# Reading a nanobody interface on a Pseudomonas cation transporter

The target is a Pseudomonas cation transporter, possibly just one domain of it: MNIQDLTKHVKDQAVRELDLISMEGGSYVLHAKLDGKSVPVEDSSGKTLHVASVEEARKVLSSVSDVKLFMTQAVAHDEMVGLDDVRAQSSRHEIPLRSSL

The starting binder is a 119-residue nanobody (VHH): QVKLQESGGGLVQPGESLTLSCAVSVRIDDSDMLGWYRQAPGKQREMVASIDYHGGSYYLDSVKGRFTVSRDNTKNTVKLQMNSLKPEDTAIYYCNALLFSEDAVYLYWGQGTQVTVSS

Folding the sequences together gives this model.
């Protein structure tokens, strides 16, 4: 969904949670929880939106309110330690939608 | 269990091309992302390219115009076409998958395939 669709879904209370997912290498992607699914937020060209920082994500979300924002880290599990043993586990914690600084 | 298997690495000369392929053992849905990372000796692993389910692609600046990522959702494969290879592209290339659920993000890595570009 694009930002316009996201804004509508938030106003309709169909989307209540956003995840800012950290990528290895220092970038982030943004997902919305819709109908029990994690749906990517897209840029104007229809590609998954990539942002370089939390503050860039907040700027992109400047028209969006009344939604919870979560930081979600996907931890890489190196295949060199075992092929079938352990999934990488993510951590998820709420962060403010707006910067207080 | 999710398994990623890379193939297509090798030794080439500068200016040559390689195609990397990665097979994913599970069905990939429309929220999942696939990508290629690389790690050169003594460096941190860096994202080379990523592709979403709809074919939206992102590239490291130094490979734009030379590398192309693509995916075949019916075969659950992702490919990296690497053209105009340079010695600085020498690295182990890893396929990865980010599988998104309602409550978690699952990250899986392949074993890696060596790409060596030498004079």
């Amino acid at each position: 969904m694009n930002i316009q669709d996201l804004t509508k879904h938030v106003k309709d209370q169909a989307v209540r949670e956003l995840d800012l997912i950290s990528m290895e290498g220092g970038s982030y992607v943004l997902h919305a929880k819709l109908d029990g699914k994690s749906v990517p937020v897209e840029d104007s060209s229809g590609k998954t939106l990539h942002v370089a920082s939390v503050e860039e994500a907040r700027k992109v979300l400047s028209s969006v309110s009344d939604v919870k924002l979560f930081m979600t880290q996907a931890v890489a599990h190196d295949e060199m330690v075992g092929l079938d043993d352990v999934r990488a586990q993510s951590s998820r914690h709420e962060i403010p939608l707006r910067s207080s600084l | 269990q999710v398994k990623l298997q890379e193939s297509g690495g090798g030794l080439v000369q500068p200016g040559e091309s390689l195609t990397l392929s990665c097979a994913v053992s599970v069905r990939i849905d429309d929220s999942d992302m696939l990508g290629w990372y690389r790690q050169a000796p003594g460096k941190q692993r860096e994202m080379v390219a990523s592709i979403d389910y709809h074919g939206g692609s992102y590239y490291l600046d130094s490979v734009k115009g030379r590398f192309t990522v693509s995916r075949d959702n019916t075969k659950n494969t992702v490919k990296l076409q690497m053209n105009s290879l340079k010695p600085e592209d020498t690295a182990i290339y890893y396929c990865n998958a980010l599988l998104f659920s309602e409550d978690a993000v699952y990250l899986y890595w392949g074993q890696g395939t060596q790409v060596t570009v030498s004079s």

The site spans target strands carrying I21, M23, V29, H31 and K33, plus nearby loops. The binder's CDR3 lies against the strands and target residues T72 to A76, CDR2 meets the loop from K47 to H50, and framework residues Y37, R45 and W109 gather around target E24. Numbering is sequential along each chain, with no antibody scheme applied.

Every structure and outcome here reflects how a prediction model sees the interface, not a bench measurement. Mutations are always in the binder, and each mutant is compared with the parent sequence, meaning the best design up to that point.

## G56→K + Y58→L

If G56→K + Y58→L is made, binding is likely to be far poorer. In the parent, CDR2 residue G56 grazes target K47 and Y58 rests against target H50, while the mutant has no reliable pose. A lysine near K47 could be repelled, and leucine gives up a ring that suits H50, but the two effects can't be separated.

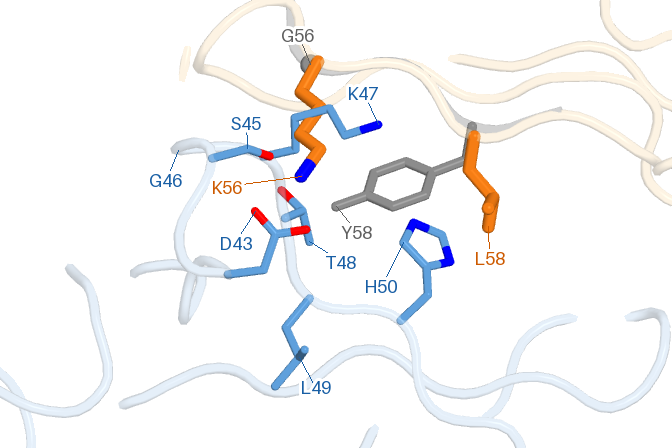
Y58→L and G56→K laid onto the parent's pose near target K47 and H50, with old side chains gray, new ones orange and target residues blue. Here and below, any dashes link polar atoms that lie close in one sampled model; the text goes by what most predictions agree on, which may be fewer bonds.

## Y58→H + Y106→L

With Y58→H + Y106→L, binding is expected to increase greatly. H58 keeps the contact with target H50 using a smaller, more polar ring. In CDR3, position 106 trades a glancing touch on target A88 for one on V75, and binder M33 loses its contact with target V29. These shifts don't explain so large a gain, and neither mutation can claim it alone. Both carry forward into the new parent.

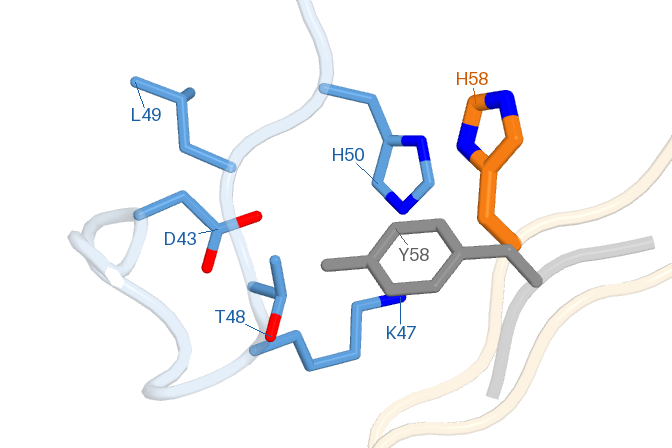
Y58→H beside target K47, T48, L49 and H50.

## S31→D + Y108→L

The S31→D + Y108→L mutant is predicted to bind much more loosely. In CDR1, S31 only brushes target H31 and S38, whereas D31 sits against P40. In CDR3, Y108 lies against target H77, which leucine hardly reaches. Binder K3 gains contact with target E79, and binder D52 stops packing against target T48. Losing the ring beside H77 is a plausible cost, though the new charge at 31 may matter too.

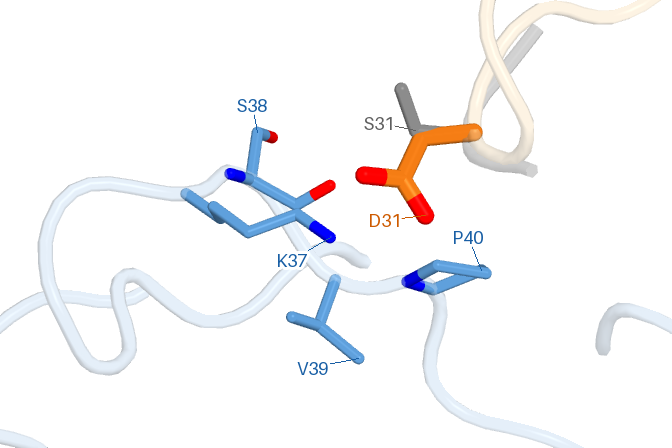
S31→D beside target K37, S38, V39 and P40.

## H58→K

The predicted outcome for H58→K is a large loss of affinity. Histidine lies against target H50, but with lysine the model finds no dependable arrangement of the complex. This single change shows that position 58 matters, probably because a flexible, charged chain is a poor substitute for a flat ring.

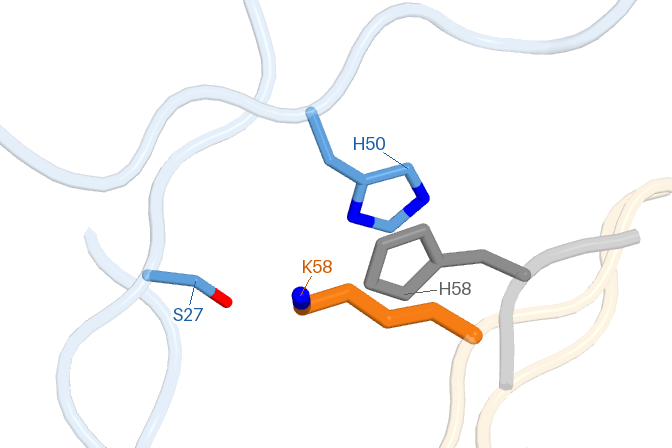
H58→K near target S27 and H50.

## H58→A + Y108→T

With H58→A + Y108→T, engagement with the target likely fades sharply. The mutations remove the rings that meet target H50 and H77, and no trustworthy pose remains. Alanine and threonine are presumably too short to cover those histidines, although either change could be responsible.

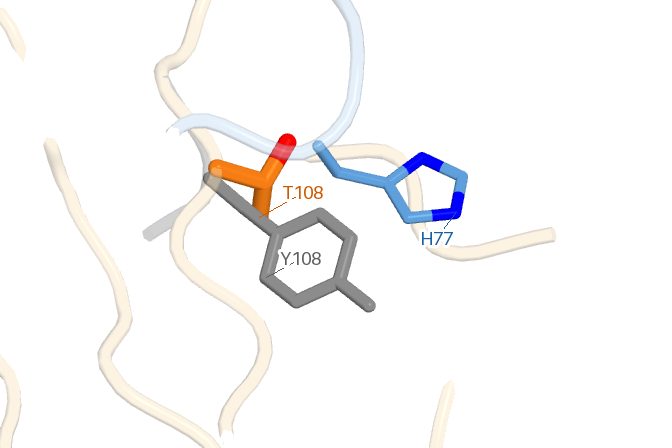
Y108→T laid onto the parent's pose next to target H77.

## F100→Y

If F100→Y is made, binding is likely to be much poorer. CDR3 residue F100 nestles against target I21 and H31, and the tyrosine mutant can't be placed with confidence. The only addition is a hydroxyl, so this partly hydrophobic spot may lack either the room or a hydrogen-bond partner for it.

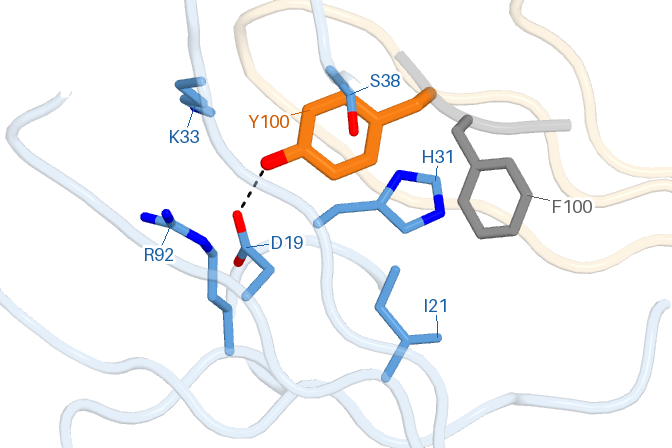
F100→Y among target I21, H31, K33 and S38.

## F100→N

With F100→N, binding is expected to fall far below the parent's. Again the fit against target I21 and H31 gives way to an uncertain pose. Asparagine is smaller than phenylalanine and tyrosine is larger, but both add polarity, which suggests this position needs a nonpolar side chain.

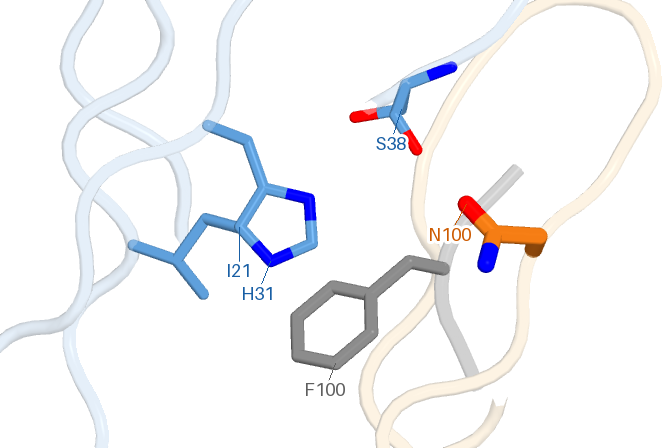
F100→N near target I21, H31 and S38.

## S57→W + F100→Y

The S57→W + F100→Y mutant is predicted to hold the target far more loosely. In the parent, CDR2 residue S57 makes a backbone hydrogen bond to target K47, and F100 covers I21 and H31. The mutant yields no convincing pose. Since F100→Y does that by itself, we learn little about tryptophan at 57.

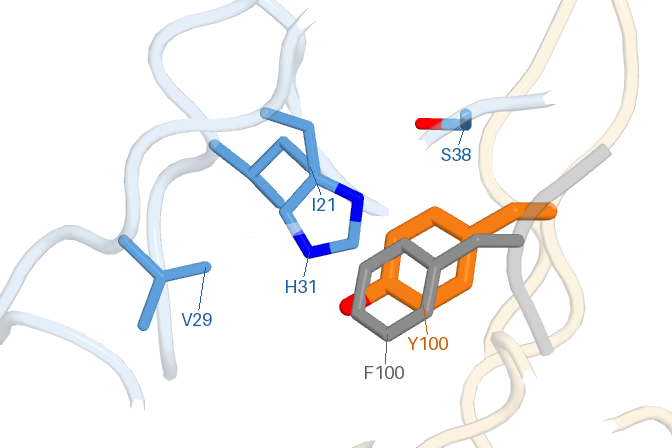
F100→Y in the double mutant, with target I21, V29, H31 and S38.

## G56→H

For G56→H, the prediction is a large loss of affinity. G56 makes only slight contact with target K47, yet histidine here leaves the pose unresolved. Glycine takes little space and allows backbone angles that other residues resist, so the CDR2 turn may depend on it. That would also fit the earlier mutant containing G56→K.

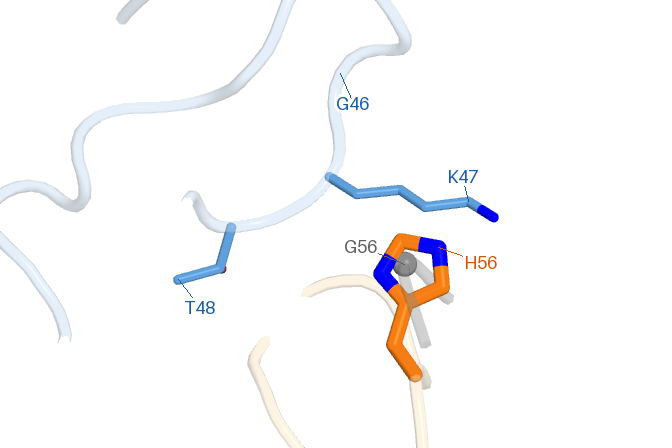
G56→H beside target G46, K47 and T48.

## E102→Y + V105→L

With E102→Y + V105→L, engagement likely weakens a great deal. In the parent's CDR3, E102 makes a backbone hydrogen bond to target K33 and leans on G36. V105 fits against target I21 and A74 and pairs backbone to backbone with V75. The mutant has no settled pose. Both replacements are bulkier and could crowd the loop, but their shares are unknown.

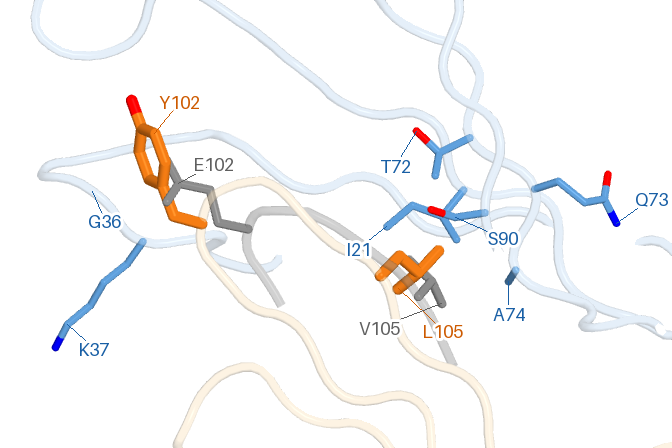
V105→L and E102→Y near target I21, G36, T72 and A74.

## D103→N + L106→I

If D103→N + L106→I is made, binding is likely to be poorer. In CDR3, D103 just grazes target Q89, while N103 lightly touches K33, A88, Q89 and R92. Position 106 goes from brushing target V75 to sitting against H77 and M80, and binder E102 loses contact with target G36. Removing a negative charge near K33 and R92 might outweigh the added packing, but neither mutation is tested alone.

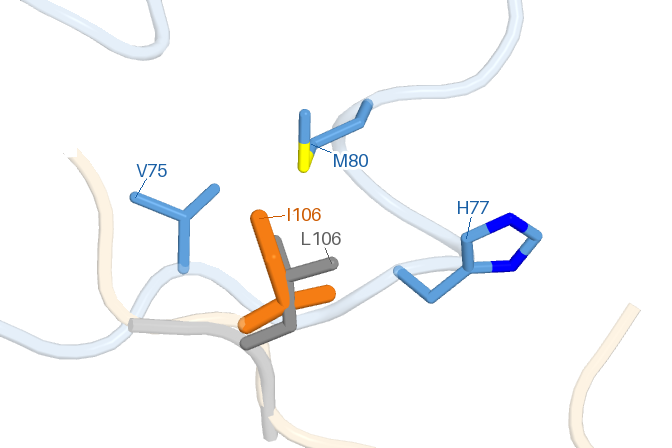
L106→I beside target V75, H77 and M80.

## D103→S

With D103→S, binding is expected to stay about level. Serine keeps the faint contact with target Q89 and adds one with S90, while binder V105 gains a backbone hydrogen bond to S90. The charge at 103 therefore seems dispensable, which weakens the charge explanation for the previous mutant. The parent keeps D103.

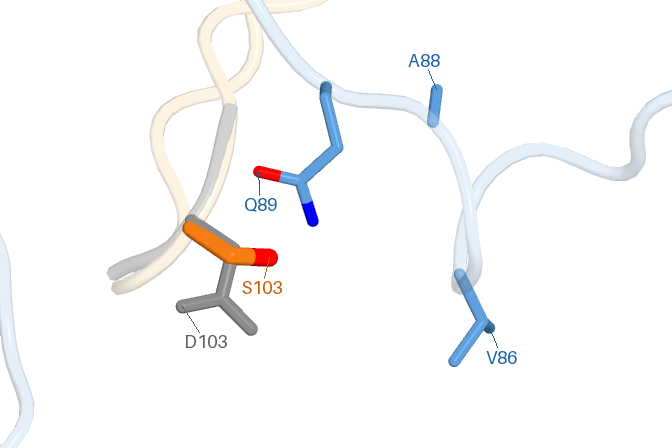
D103→S near target V86, A88 and Q89.

## L107→V

The L107→V mutant is predicted to bind more tightly. CDR3 residue L107 touches target A74 and forms backbone-to-backbone hydrogen bonds with V75 and H77. Valine keeps all of this and also rests against A76. A shorter side chain may sit more comfortably where the two backbones run close together. V107 joins the parent sequence.

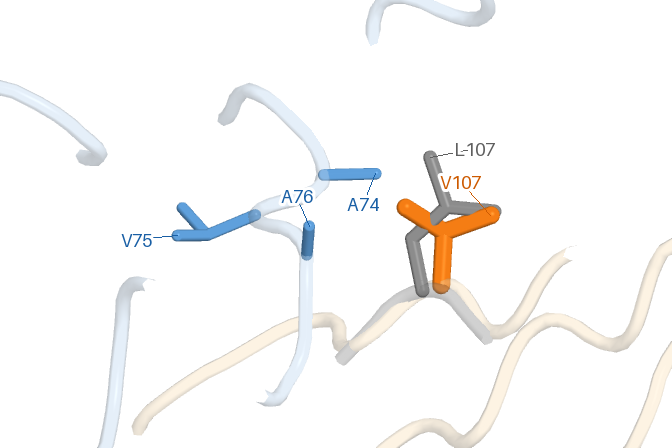
L107→V against target A74, V75 and A76.

## S101→P + V107→L

The predicted result of S101→P + V107→L is a loss of affinity. In CDR3, S101 skims target K33 and S38, while proline makes no lasting contact. L107 keeps the backbone pairing but loses valine's packing against target A74 and A76. Binder E102 drops its hydrogen bond to target K33, as binder D103 gains a salt bridge to K33 and binder S31 a hydrogen bond to the target S38 backbone. Undoing L107→V could account for the decline, so proline's effect is unclear.

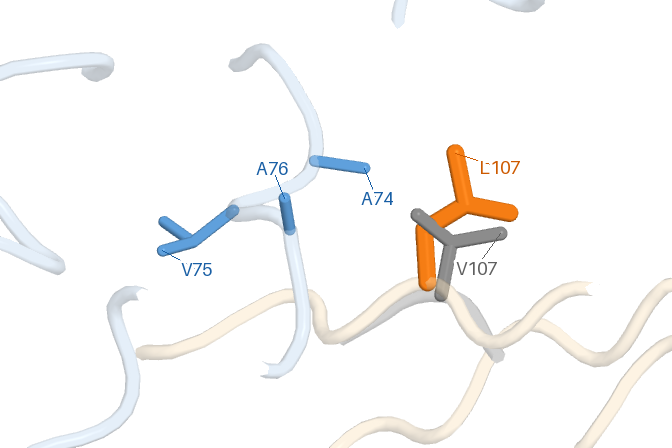
V107→L beside target A74, V75 and A76.

## V105→F

With V105→F, engagement likely diminishes. Phenylalanine keeps valine's contacts with target I21, A74 and V75 and also reaches D19, S38 and T72, but binder M33 in CDR1 loses contact with target T48. The larger ring presses on polar residues and may nudge the binder out of position, so touching more of the target need not help.

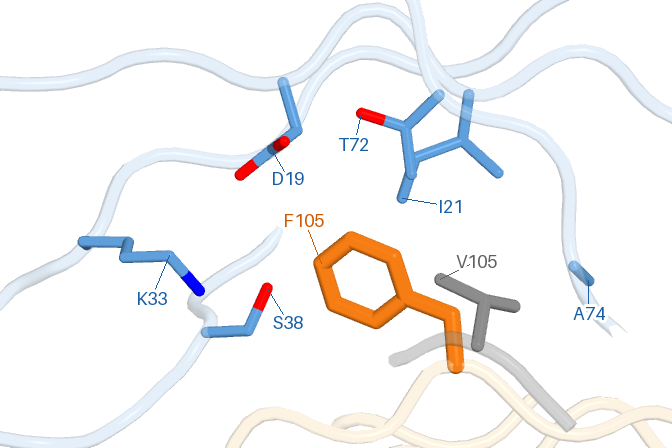
V105→F among target D19, I21, S38, T72 and A74.

## V107→A

If V107→A is made, binding is likely to be comparable. Alanine keeps the backbone bonds to target V75 and H77 but gives up the packing against A74 and A76, and binder Y37 loses its hydrogen bond to the target E24 backbone. Valine's advantage over leucine therefore probably owes more to reduced bulk than to extra contact. The parent retains V107.

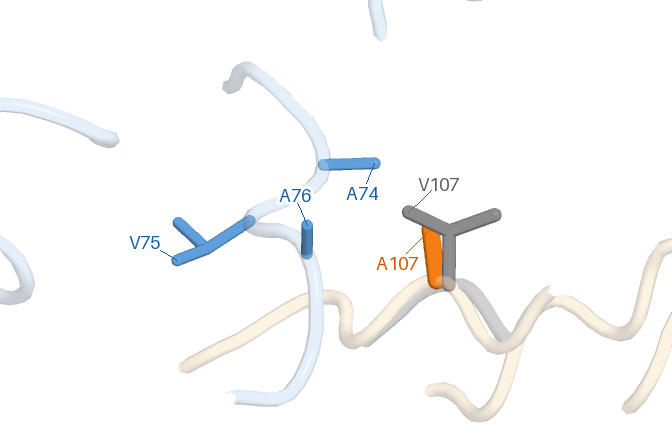
V107→A next to target A74, V75 and A76.

## H54→K + L106→Y

With H54→K + L106→Y, binding is expected to increase. CDR2 residue H54 has no consistent target contact, whereas K54 forms a salt bridge with target E42. Restoring tyrosine at 106 exchanges leucine's packing against target M80 for light touches on V75 and H77. The salt bridge is an appealing explanation, though it is not isolated. Both mutations are kept.

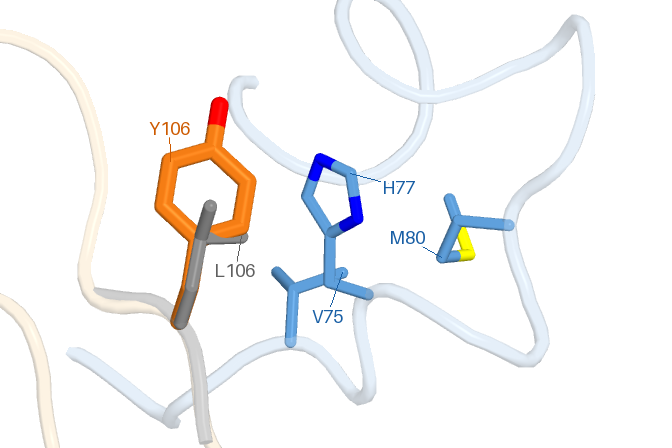
L106→Y near target V75, H77 and M80.

## The final design

The best design overall is this last mutant: QVKLQESGGGLVQPGESLTLSCAVSVRIDDSDMLGWYRQAPGKQREMVASIDYKGGSHYLDSVKGRFTVSRDNTKNTVKLQMNSLKPEDTAIYYCNALLFSEDAVYVYWGQGTQVTVSS

It differs from the start by H54→K + Y58→H + L107→V, since position 106 is back to tyrosine. Its interface is modelled with confidence, and its predicted binding is far better than the starting design's.

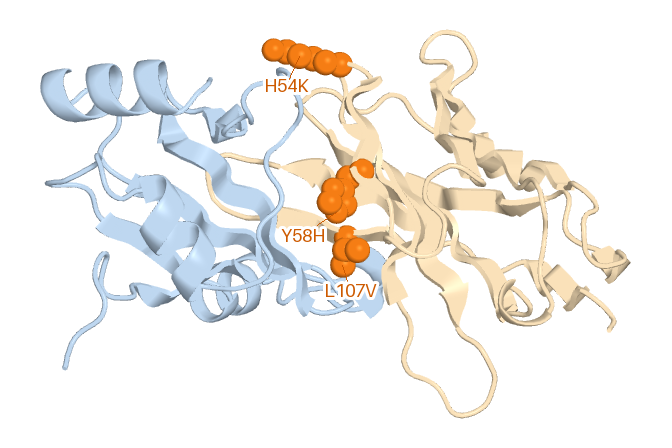
The final complex, with the target pale blue, the binder pale orange and side chains that differ from the start as orange spheres.

## What this target wants from a binder

In CDR3, the predictions favor the nonpolar ring of F100 against target I21 and H31, and compact side chains where the binder pairs with the target backbone around V75: valine at 105, and valine or alanine at 107. Y108 against target H77 looks worth keeping, though it is only changed alongside other mutations. Position 103 accepts aspartate or serine, and 106 shows no clear preference.

In CDR2, they favor glycine at 56 and a ring at 58 against target H50, with histidine in the best designs. Lysine at 54, facing target E42, is a probable asset. Binder Y37, R45 and W109 around target E24, M33 and D52 on T48, and L98 on M23 also carry the final interface, but are never mutated.

The changes the predictions argue against are polar groups at 100, bulky residues at 56 or 105, leucine at 107, and replacing the ring at 58.